The target is thioredoxin from Lactobacillaceae.

Target sequence: MKGGVHMAVLEVTDQNFADETGTGLTVTNFHATWCGSCQMMTPIISKLAEEMNGTVKFANMDMDQNPYVARYYGIKSLPTMLVRRDGKVVKIIVGVRSVSRLRAEIKQLE

Starting binder sequence: PRYERYFERFARGLEAGDDDEIIDLFLEYYEEVVGPGDGDLSDDNINDAYRRFVRRMRRRYLRRLA

A model of the two together, with the target as the first chain:
Amino acid sequence: MKGGVHMAVLEVTDQNFADETGTGLTVTNFHATWCGSCQMMTPIISKLAEEMNGTVKFANMDMDQNPYVARYYGIKSLPTMLVRRDGKVVKIIVGVRSVSRLRAEIKQLE
Amino acid sequence: PRYERYFERFARGLEAGDDDEIIDLFLEYYEEVVGPGDGDLSDDNINDAYRRFVRRMRRRYLRRLA
Repeated sequence: MKGGVHMAVLEVTDQNFADETGTGLTVTNFHATWCGSCQMMTPIISKLAEEMNGTVKFANMDMDQNPYVARYYGIKSLPTMLVRRDGKVVKIIVGVRSVSRLRAEIKQLE
Repeated sequence: PRYERYFERFARGLEAGDDDEIIDLFLEYYEEVVGPGDGDLSDDNINDAYRRFVRRMRRRYLRRLA
């Protein structure tokens, strides 16, 4: 699995969230610097973004720097993955997840 | 037992220098032992659990080499 190349996951903002995640099946991983376990999700999200490239779009979002979207969706705990299909919420996943667990949860929504 | 599956994966990850795989492996272990729950463990508790997991597995790995 170690290839030395990481899939870059787009960091979205309040200004571009709707445009970047408004079409298709998308997963937005909310994080903040005060959330230590959020760092564990970085490689998980990157790996799945590579695995599901072309079928699911992944994004990261800092909720301290971008409070509007997080407040709108009531994001209170971190990390939280917000799953939307064509802009409509289909699932909210709270807490850390392994690759296999997160993959299974996303596959159920495809 | 279940530790055998986790230890062999840990050893491969350690030998490959694949820290991302070790994080993923820990999260699988954490999900099995603690359960995903409503996040009733704090960030400090999860990070402490990770450090203890790695320390325990690394110690076992070194004993295997001896």

None of the binders described here has been made or tested, so all structures and effects on binding are predictions.

The first trial swaps in D24N/Y30F, and the binder ends up stronger in the prediction than the starting design. N24, in the binder's second helix, keeps the aspartate's contacts with target I44 and V99, including a hydrogen bond to the V99 backbone. Position 30 has no lasting contact as either residue. Elsewhere, binder D43 gains a hydrogen bond to the backbone of target S37. A neutral amide may suit the nonpolar surroundings of position 24 better than a charge, although the two changes are not separated. Both are carried forward.

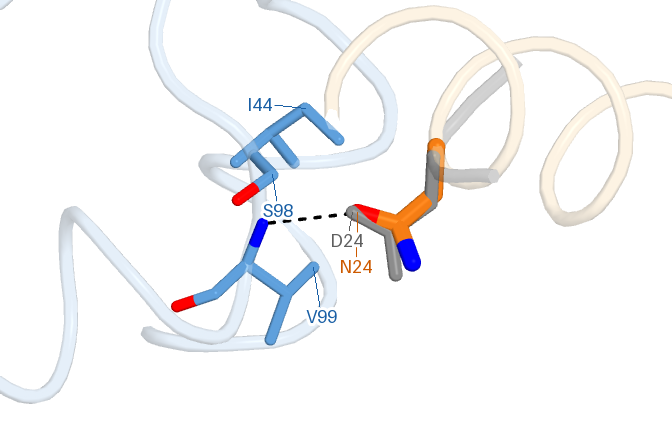
D24N beside target I44, S98 and V99, with the old side chain in gray, the new one in orange and target residues in blue. Dashes in these pictures mark polar contacts in a single prediction; a bond that most other predictions lack is treated as absent in the text.

The N24A/D43I variant is predicted to bind far worse than the best design so far, and it has no reliable bound arrangement. Alanine lacks the amide with which N24 bonds to target V99. D43, in the binder's third helix, lies against target C35 and hydrogen-bonds to G36 and S37, which an isoleucine side chain cannot do. Either loss could account for the result.

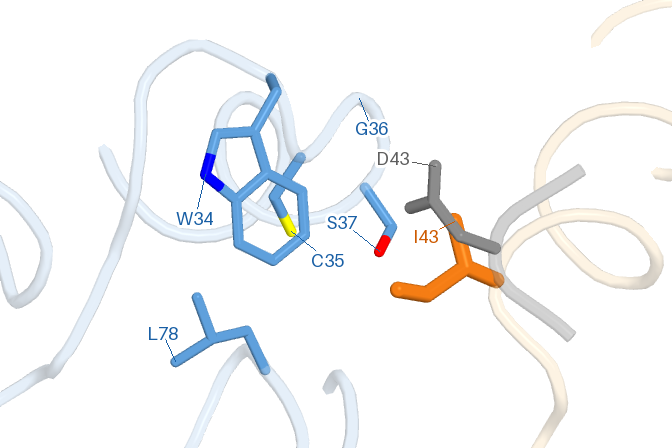
D43I with target W34, C35, G36, S37 and L78.

The D20W/N47S variant shows poorer predicted binding. In the second helix, W20 retains the aspartate's contact with target P43 and extends to K47. In the third, N47 grazes target G36, S37 and M40, whereas the shorter serine grazes only M40. Binder L27 also loses contact with M40. Looser packing around this methionine may outweigh anything the tryptophan adds.

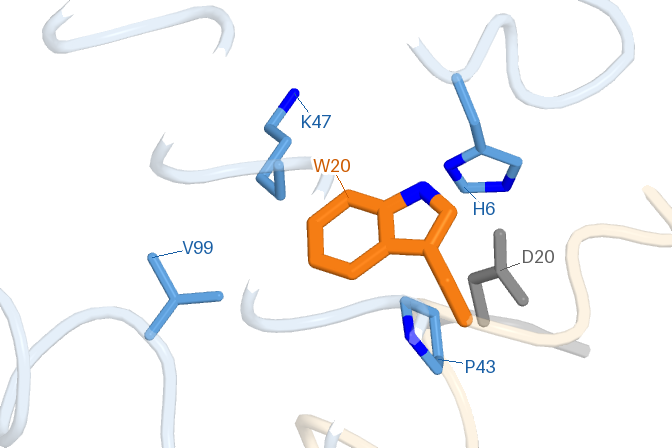
D20W with target H6, P43, K47 and V99.

Set against the best design so far, F26L/E31R is computed to be a much weaker binder, with no dependable placement on the target. Both positions are in the second helix. F26 rests against target M40, while E31 hydrogen-bonds to the backbone and side chain of target S98 and lies beside R101. Leucine offers the methionine less surface, and arginine would put one positive charge next to another.

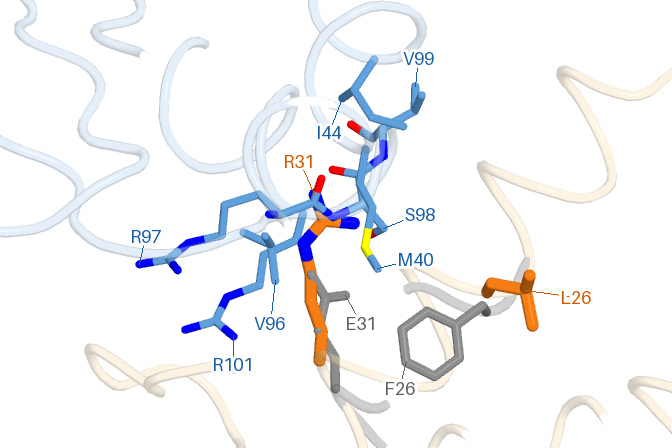
E31R and F26L, superposed on the earlier design's pose, with target M40, I44, V96, R97, S98, V99 and R101.

In the D20V/L27S variant, the modelled interaction is greatly weakened, and the binder's position becomes uncertain. D20 touches only target P43, but L27, in the middle of the second helix, fits among target M40, I44, V96, R97 and S98. A small, polar serine would leave this largely hydrophobic site unfilled, making L27S the likelier cause.

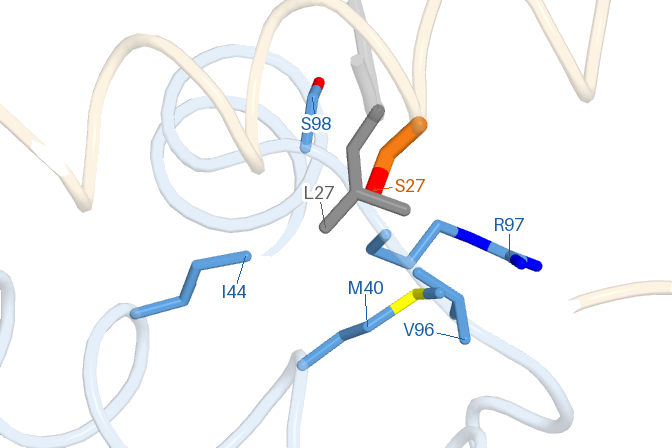
L27S with target M40, I44, V96, R97 and S98.

The predicted consequence of E28P/D43E is much weaker binding, without a well-defined complex. E28 only brushes target S98 and S100, but proline here could distort the second helix next to L27. Glutamate preserves the charge of D43, yet its extra methylene may carry the carboxylate out of register with target G36 and S37.

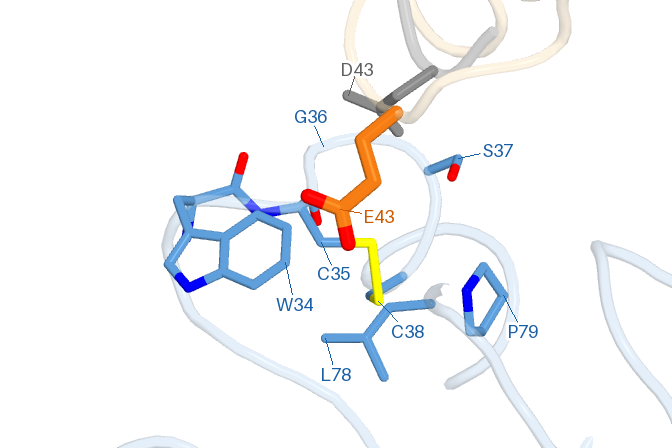
D43E, superposed on the earlier design's pose, with target W34, C35, G36, S37, C38, L78 and P79.

With N24Y/E28L swapped in, the binder ends up far weaker in the model and cannot be placed with confidence. Leucine replaces a glutamate that makes only glancing contact. Tyrosine replaces the compact amide that sits against target I44 and bonds to the V99 backbone. Its ring is probably unable to reproduce that geometry, although E28L may also contribute.

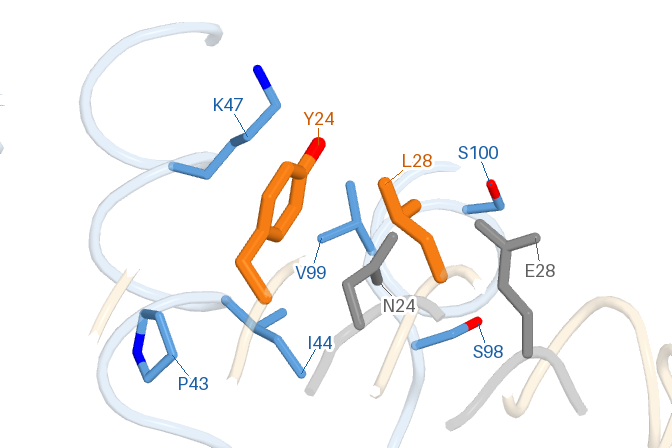
N24Y and E28L with target P43, I44, K47, S98, V99 and S100.

The L27V/I46L variant probably binds worse, according to the prediction. V27 still touches target V96, R97 and S98 but no longer reaches M40 or I44, and binder N24 also loses I44. In the third helix, L46 contacts target M40 and V96 just as isoleucine does. Binder E28 and E31 pick up contacts with target S98 and R97, respectively, but these do not compensate. The pattern suggests that valine is too short to span the site.

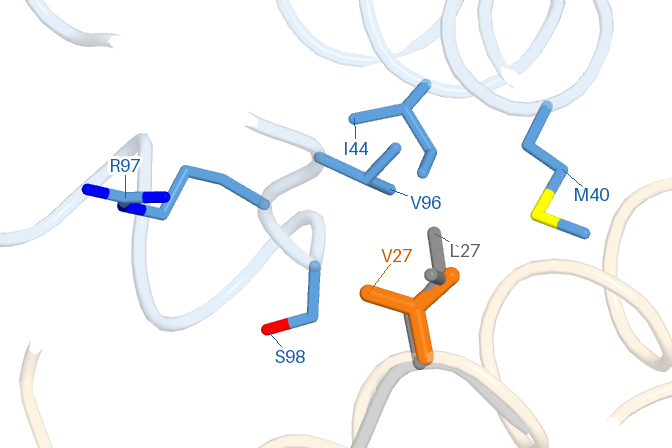
L27V with target M40, I44, V96, R97 and S98.

The D40T/N47M variant shows better predicted binding. Binder position 40, in a loop, makes no persistent contact before or after the change. M47 settles against target G36, S37 and M40, which asparagine only grazes, and the backbone of binder G37 gains a hydrogen bond to target R97. A longer, flexible, nonpolar side chain plausibly fills out the packing around the target methionine, though D40T could help indirectly through the loop. Both changes are kept.

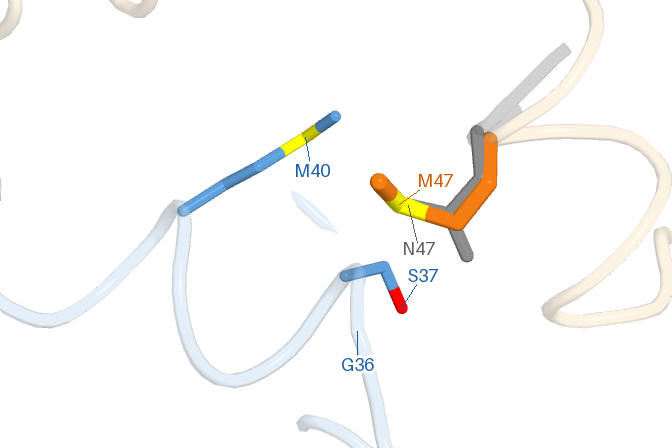
N47M with target G36, S37 and M40.

Compared with this new best design so far, N24E/L27Q is expected to be a far weaker binder, and no trustworthy complex emerges. Glutamate brings a longer, charged side chain to the position that bonds to target V99. Glutamine puts a polar amide where leucine meets target M40, I44 and V96. Both could be costly to bury against this nonpolar surface.

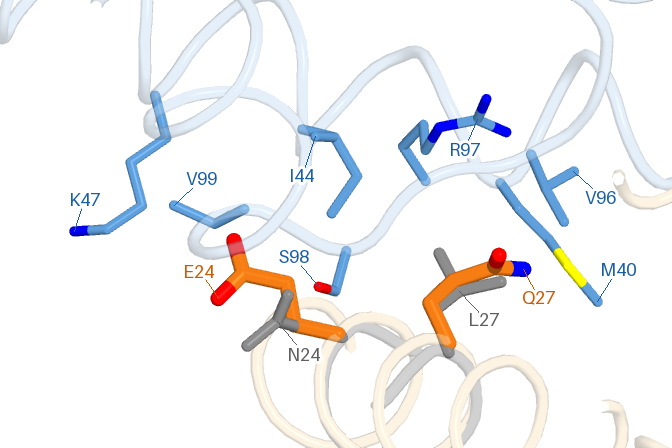
L27Q and N24E, superposed on the earlier design's pose, with target M40, I44, K47, V96, R97, S98 and V99.

In the G13A/D38L variant, the predicted interaction is roughly preserved. Position 13, in the first helix, stays clear of the target. In the binder's loop, D38 skims target V94, while L38 lies against V96. However, binder P36 loses its contact with target R101, and binder G37 loses its hydrogen bond to R97. The gain and losses may cancel, and the variant is not adopted.

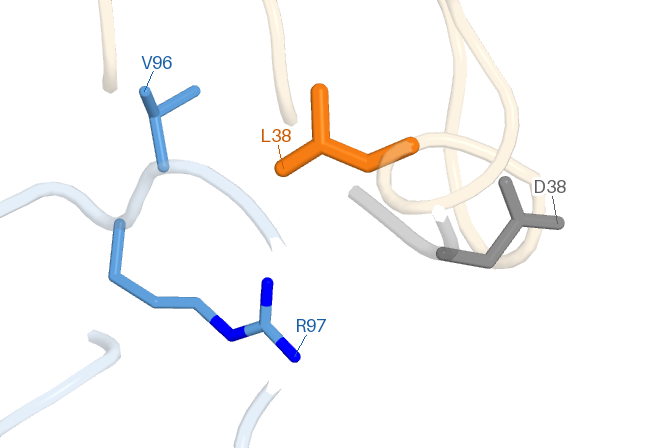
D38L with target V96 and R97, the old binder superposed on the new pose.

The computed consequence of I23W/P36N is severely weakened binding, with the bound arrangement left in doubt. I23, in the second helix, sits against target M40, where there may be no room for an indole ring. P36 touches target R101 and probably stiffens the binder's loop, a restraint that asparagine would remove.

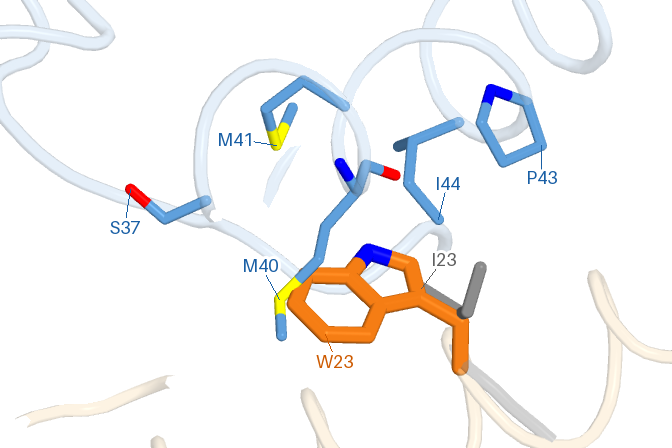
I23W, superposed on the earlier design's pose, with target S37, M40, M41, P43 and I44.

Swapping in L27H/D43M leaves a much weaker binder in the prediction, with no settled position on the target. Histidine brings a flat, polar ring into the hydrophobic site that L27 occupies. Methionine cannot reproduce the hydrogen bonds from D43 to target G36 and S37. Either mismatch could be responsible.

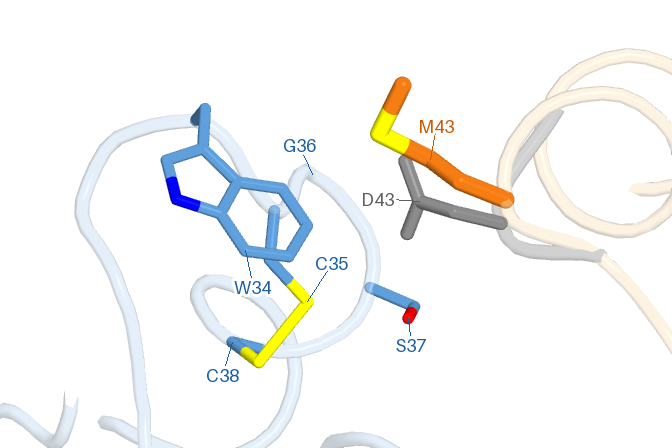
D43M, superposed on the earlier design's pose, with target W34, C35, G36, S37 and C38.

The E31L/D43S variant is modelled as binding far worse. L31 touches target R97 but gives up the glutamate's hydrogen bonds to S98 and its contact with R101. S43 still bonds to the backbone of target G36 and S37, but loses the S37 side chain and C35. The binder's loop also lets go of target R97 and R101. Binder I46 gains contact with target V96, which appears to be a poor exchange for the lost polar interactions.

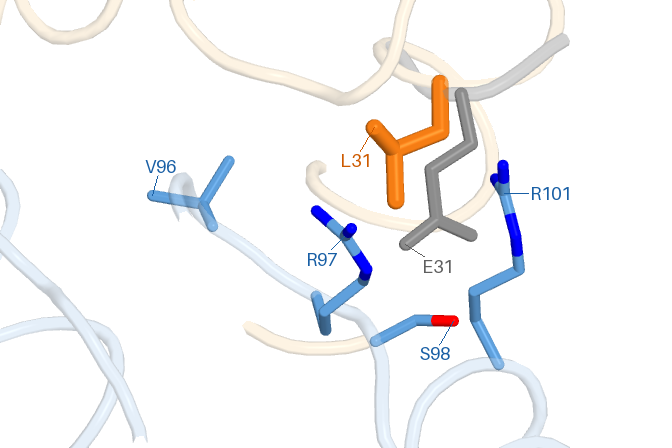
E31L with target V96, R97, S98 and R101.

The F30I/D43T variant shows poorer computed binding. I30 loses the phenylalanine's light contact with target V96. T43 keeps the hydrogen bonds to target S37 but loses the bond to G36 and the contact with C35, and binder G37 no longer bonds to target R97. A neutral hydroxyl seems to be only a partial substitute for the carboxylate at the start of this target helix.

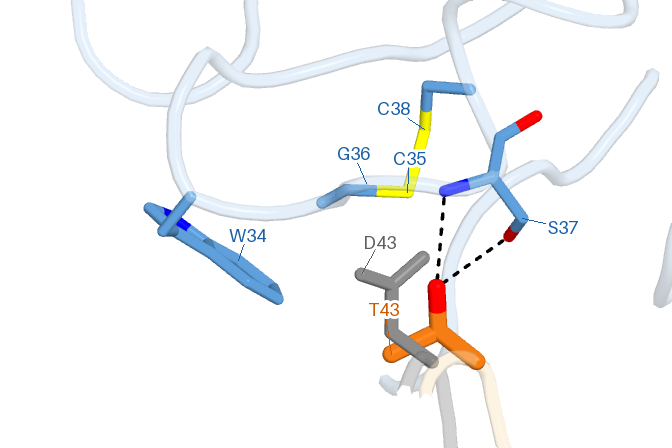
D43T with target W34, C35, G36, S37 and C38.

Set against the best design so far, G13A/F30L is a stronger binder in the prediction. A13 makes no lasting target contact, and L30 only brushes target V96, as phenylalanine does, so the contacts do not explain the gain. Alanine may stabilize the first helix, and leucine may fit better within the binder. G13A brings no net gain when paired with D38L, which hints at a role for F30L without establishing it. Both changes are carried forward.

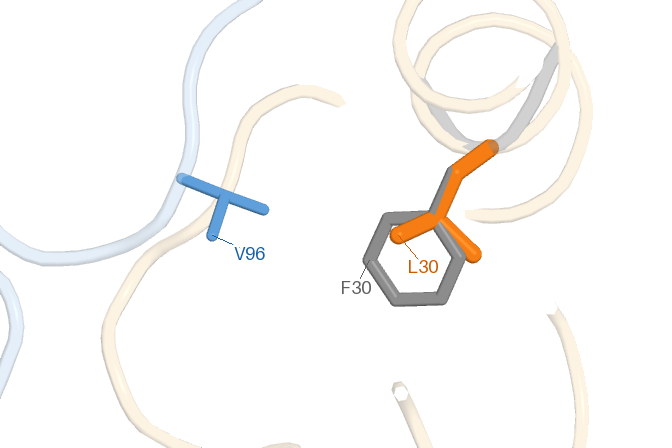
F30L with target V96.

In the D18N/F26M variant, the interaction is predicted to be weakened. Loop position 18 has no stable target contact in either form. M26 touches target M40, as phenylalanine does, and binder I46 gains contact with V96, but binder N24 and L27 both lose target I44. The rigid ring of F26 may help hold the second helix against that residue.

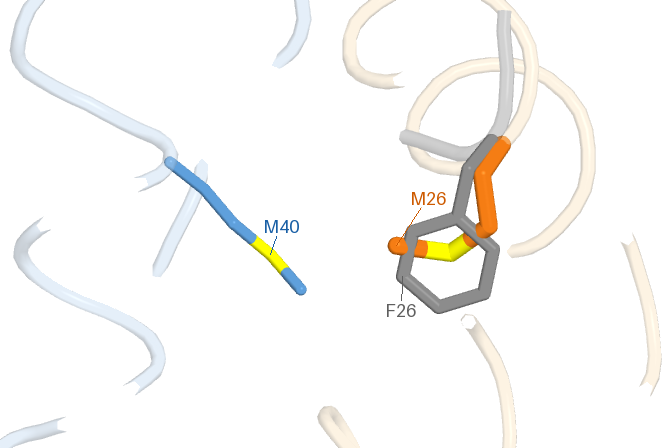
F26M with target M40.

The expected consequence of P36W/D43Q is greatly weakened binding. W36 only grazes target R97 and R101, whereas proline sits firmly against R101, and neighbouring binder G37 loses its hydrogen bond to R97. Q43 retains contact with target C35 but none of the aspartate's hydrogen bonds to G36 and S37. Like glutamate, it may be too long for this site.

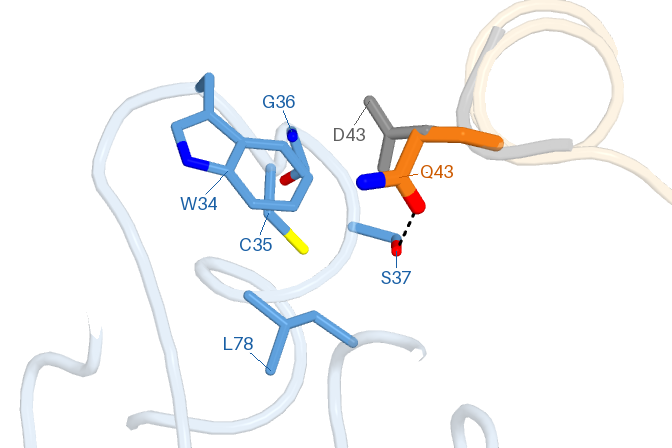
D43Q with target W34, C35, G36, S37 and L78.

With D20F/D38I swapped in, the binder is predicted to bind about as well as the best design so far. F20 extends from target P43 to I44, K47 and V99, and binder I38 and I46 both gain contact with target V96. Meanwhile, binder N24 and L27 lose target I44, and binder P36 loses R101. The added hydrophobic contacts appear to displace existing ones, and the changes are not kept.

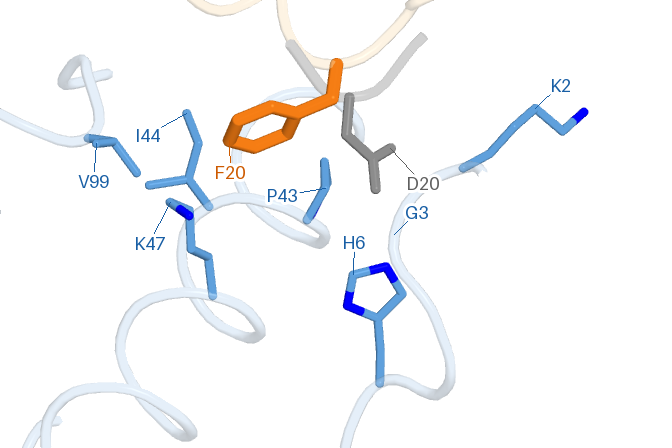
D20F with target K2, G3, H6, P43, I44, K47 and V99.

The best design overall comes from the G13A/F30L trial and differs from the start by G13A/D24N/Y30L/D40T/N47M. It is predicted to bind far better than the starting design, with a confidently modelled interface.

Final binder sequence: PRYERYFERFARALEAGDDDEIINLFLEYLEEVVGPGDGTLSDDNIMDAYRRFVRRMRRRYLRRLA

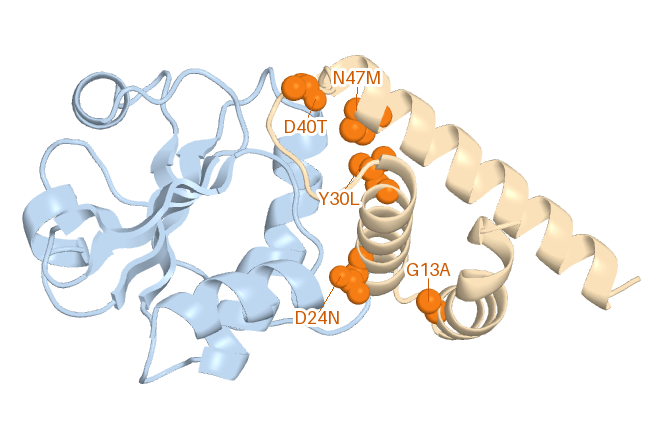
The final complex, with the target in pale blue, the binder in pale orange and the side chains that differ from the start as orange spheres.

Because every trial pairs two changes, the preferences of individual positions are inferred. The predictions favor a binder that surrounds target M40 with nonpolar or aromatic side chains, here I23, F26, L27, I46, M47 and Y50. Leucine at binder position 27 appears especially important because it spans from target M40 and I44 to V96, R97 and S98. Phenylalanine is preferred at 26 and methionine at 47, and leucine suits 30 despite its slight contact.

Around this core, the predictions favor polar side chains of a particular reach: aspartate at binder position 43 for target G36 and S37, asparagine at 24 for the backbone of target V99, and glutamate at 31 for target S98, beside R101. Binder P36 and G37 add loop contacts with target R101 and R97.

The models argue against replacing D43, even conservatively, and against shorter or polar residues at 27, alanine or longer side chains at 24, and a positive or nonpolar residue at 31. Tryptophan at 23 or 36 and proline at 28 also appear only in much poorer variants. Extra hydrophobic bulk at 20 or 38 adds contacts but brings no predicted net gain in these pairings.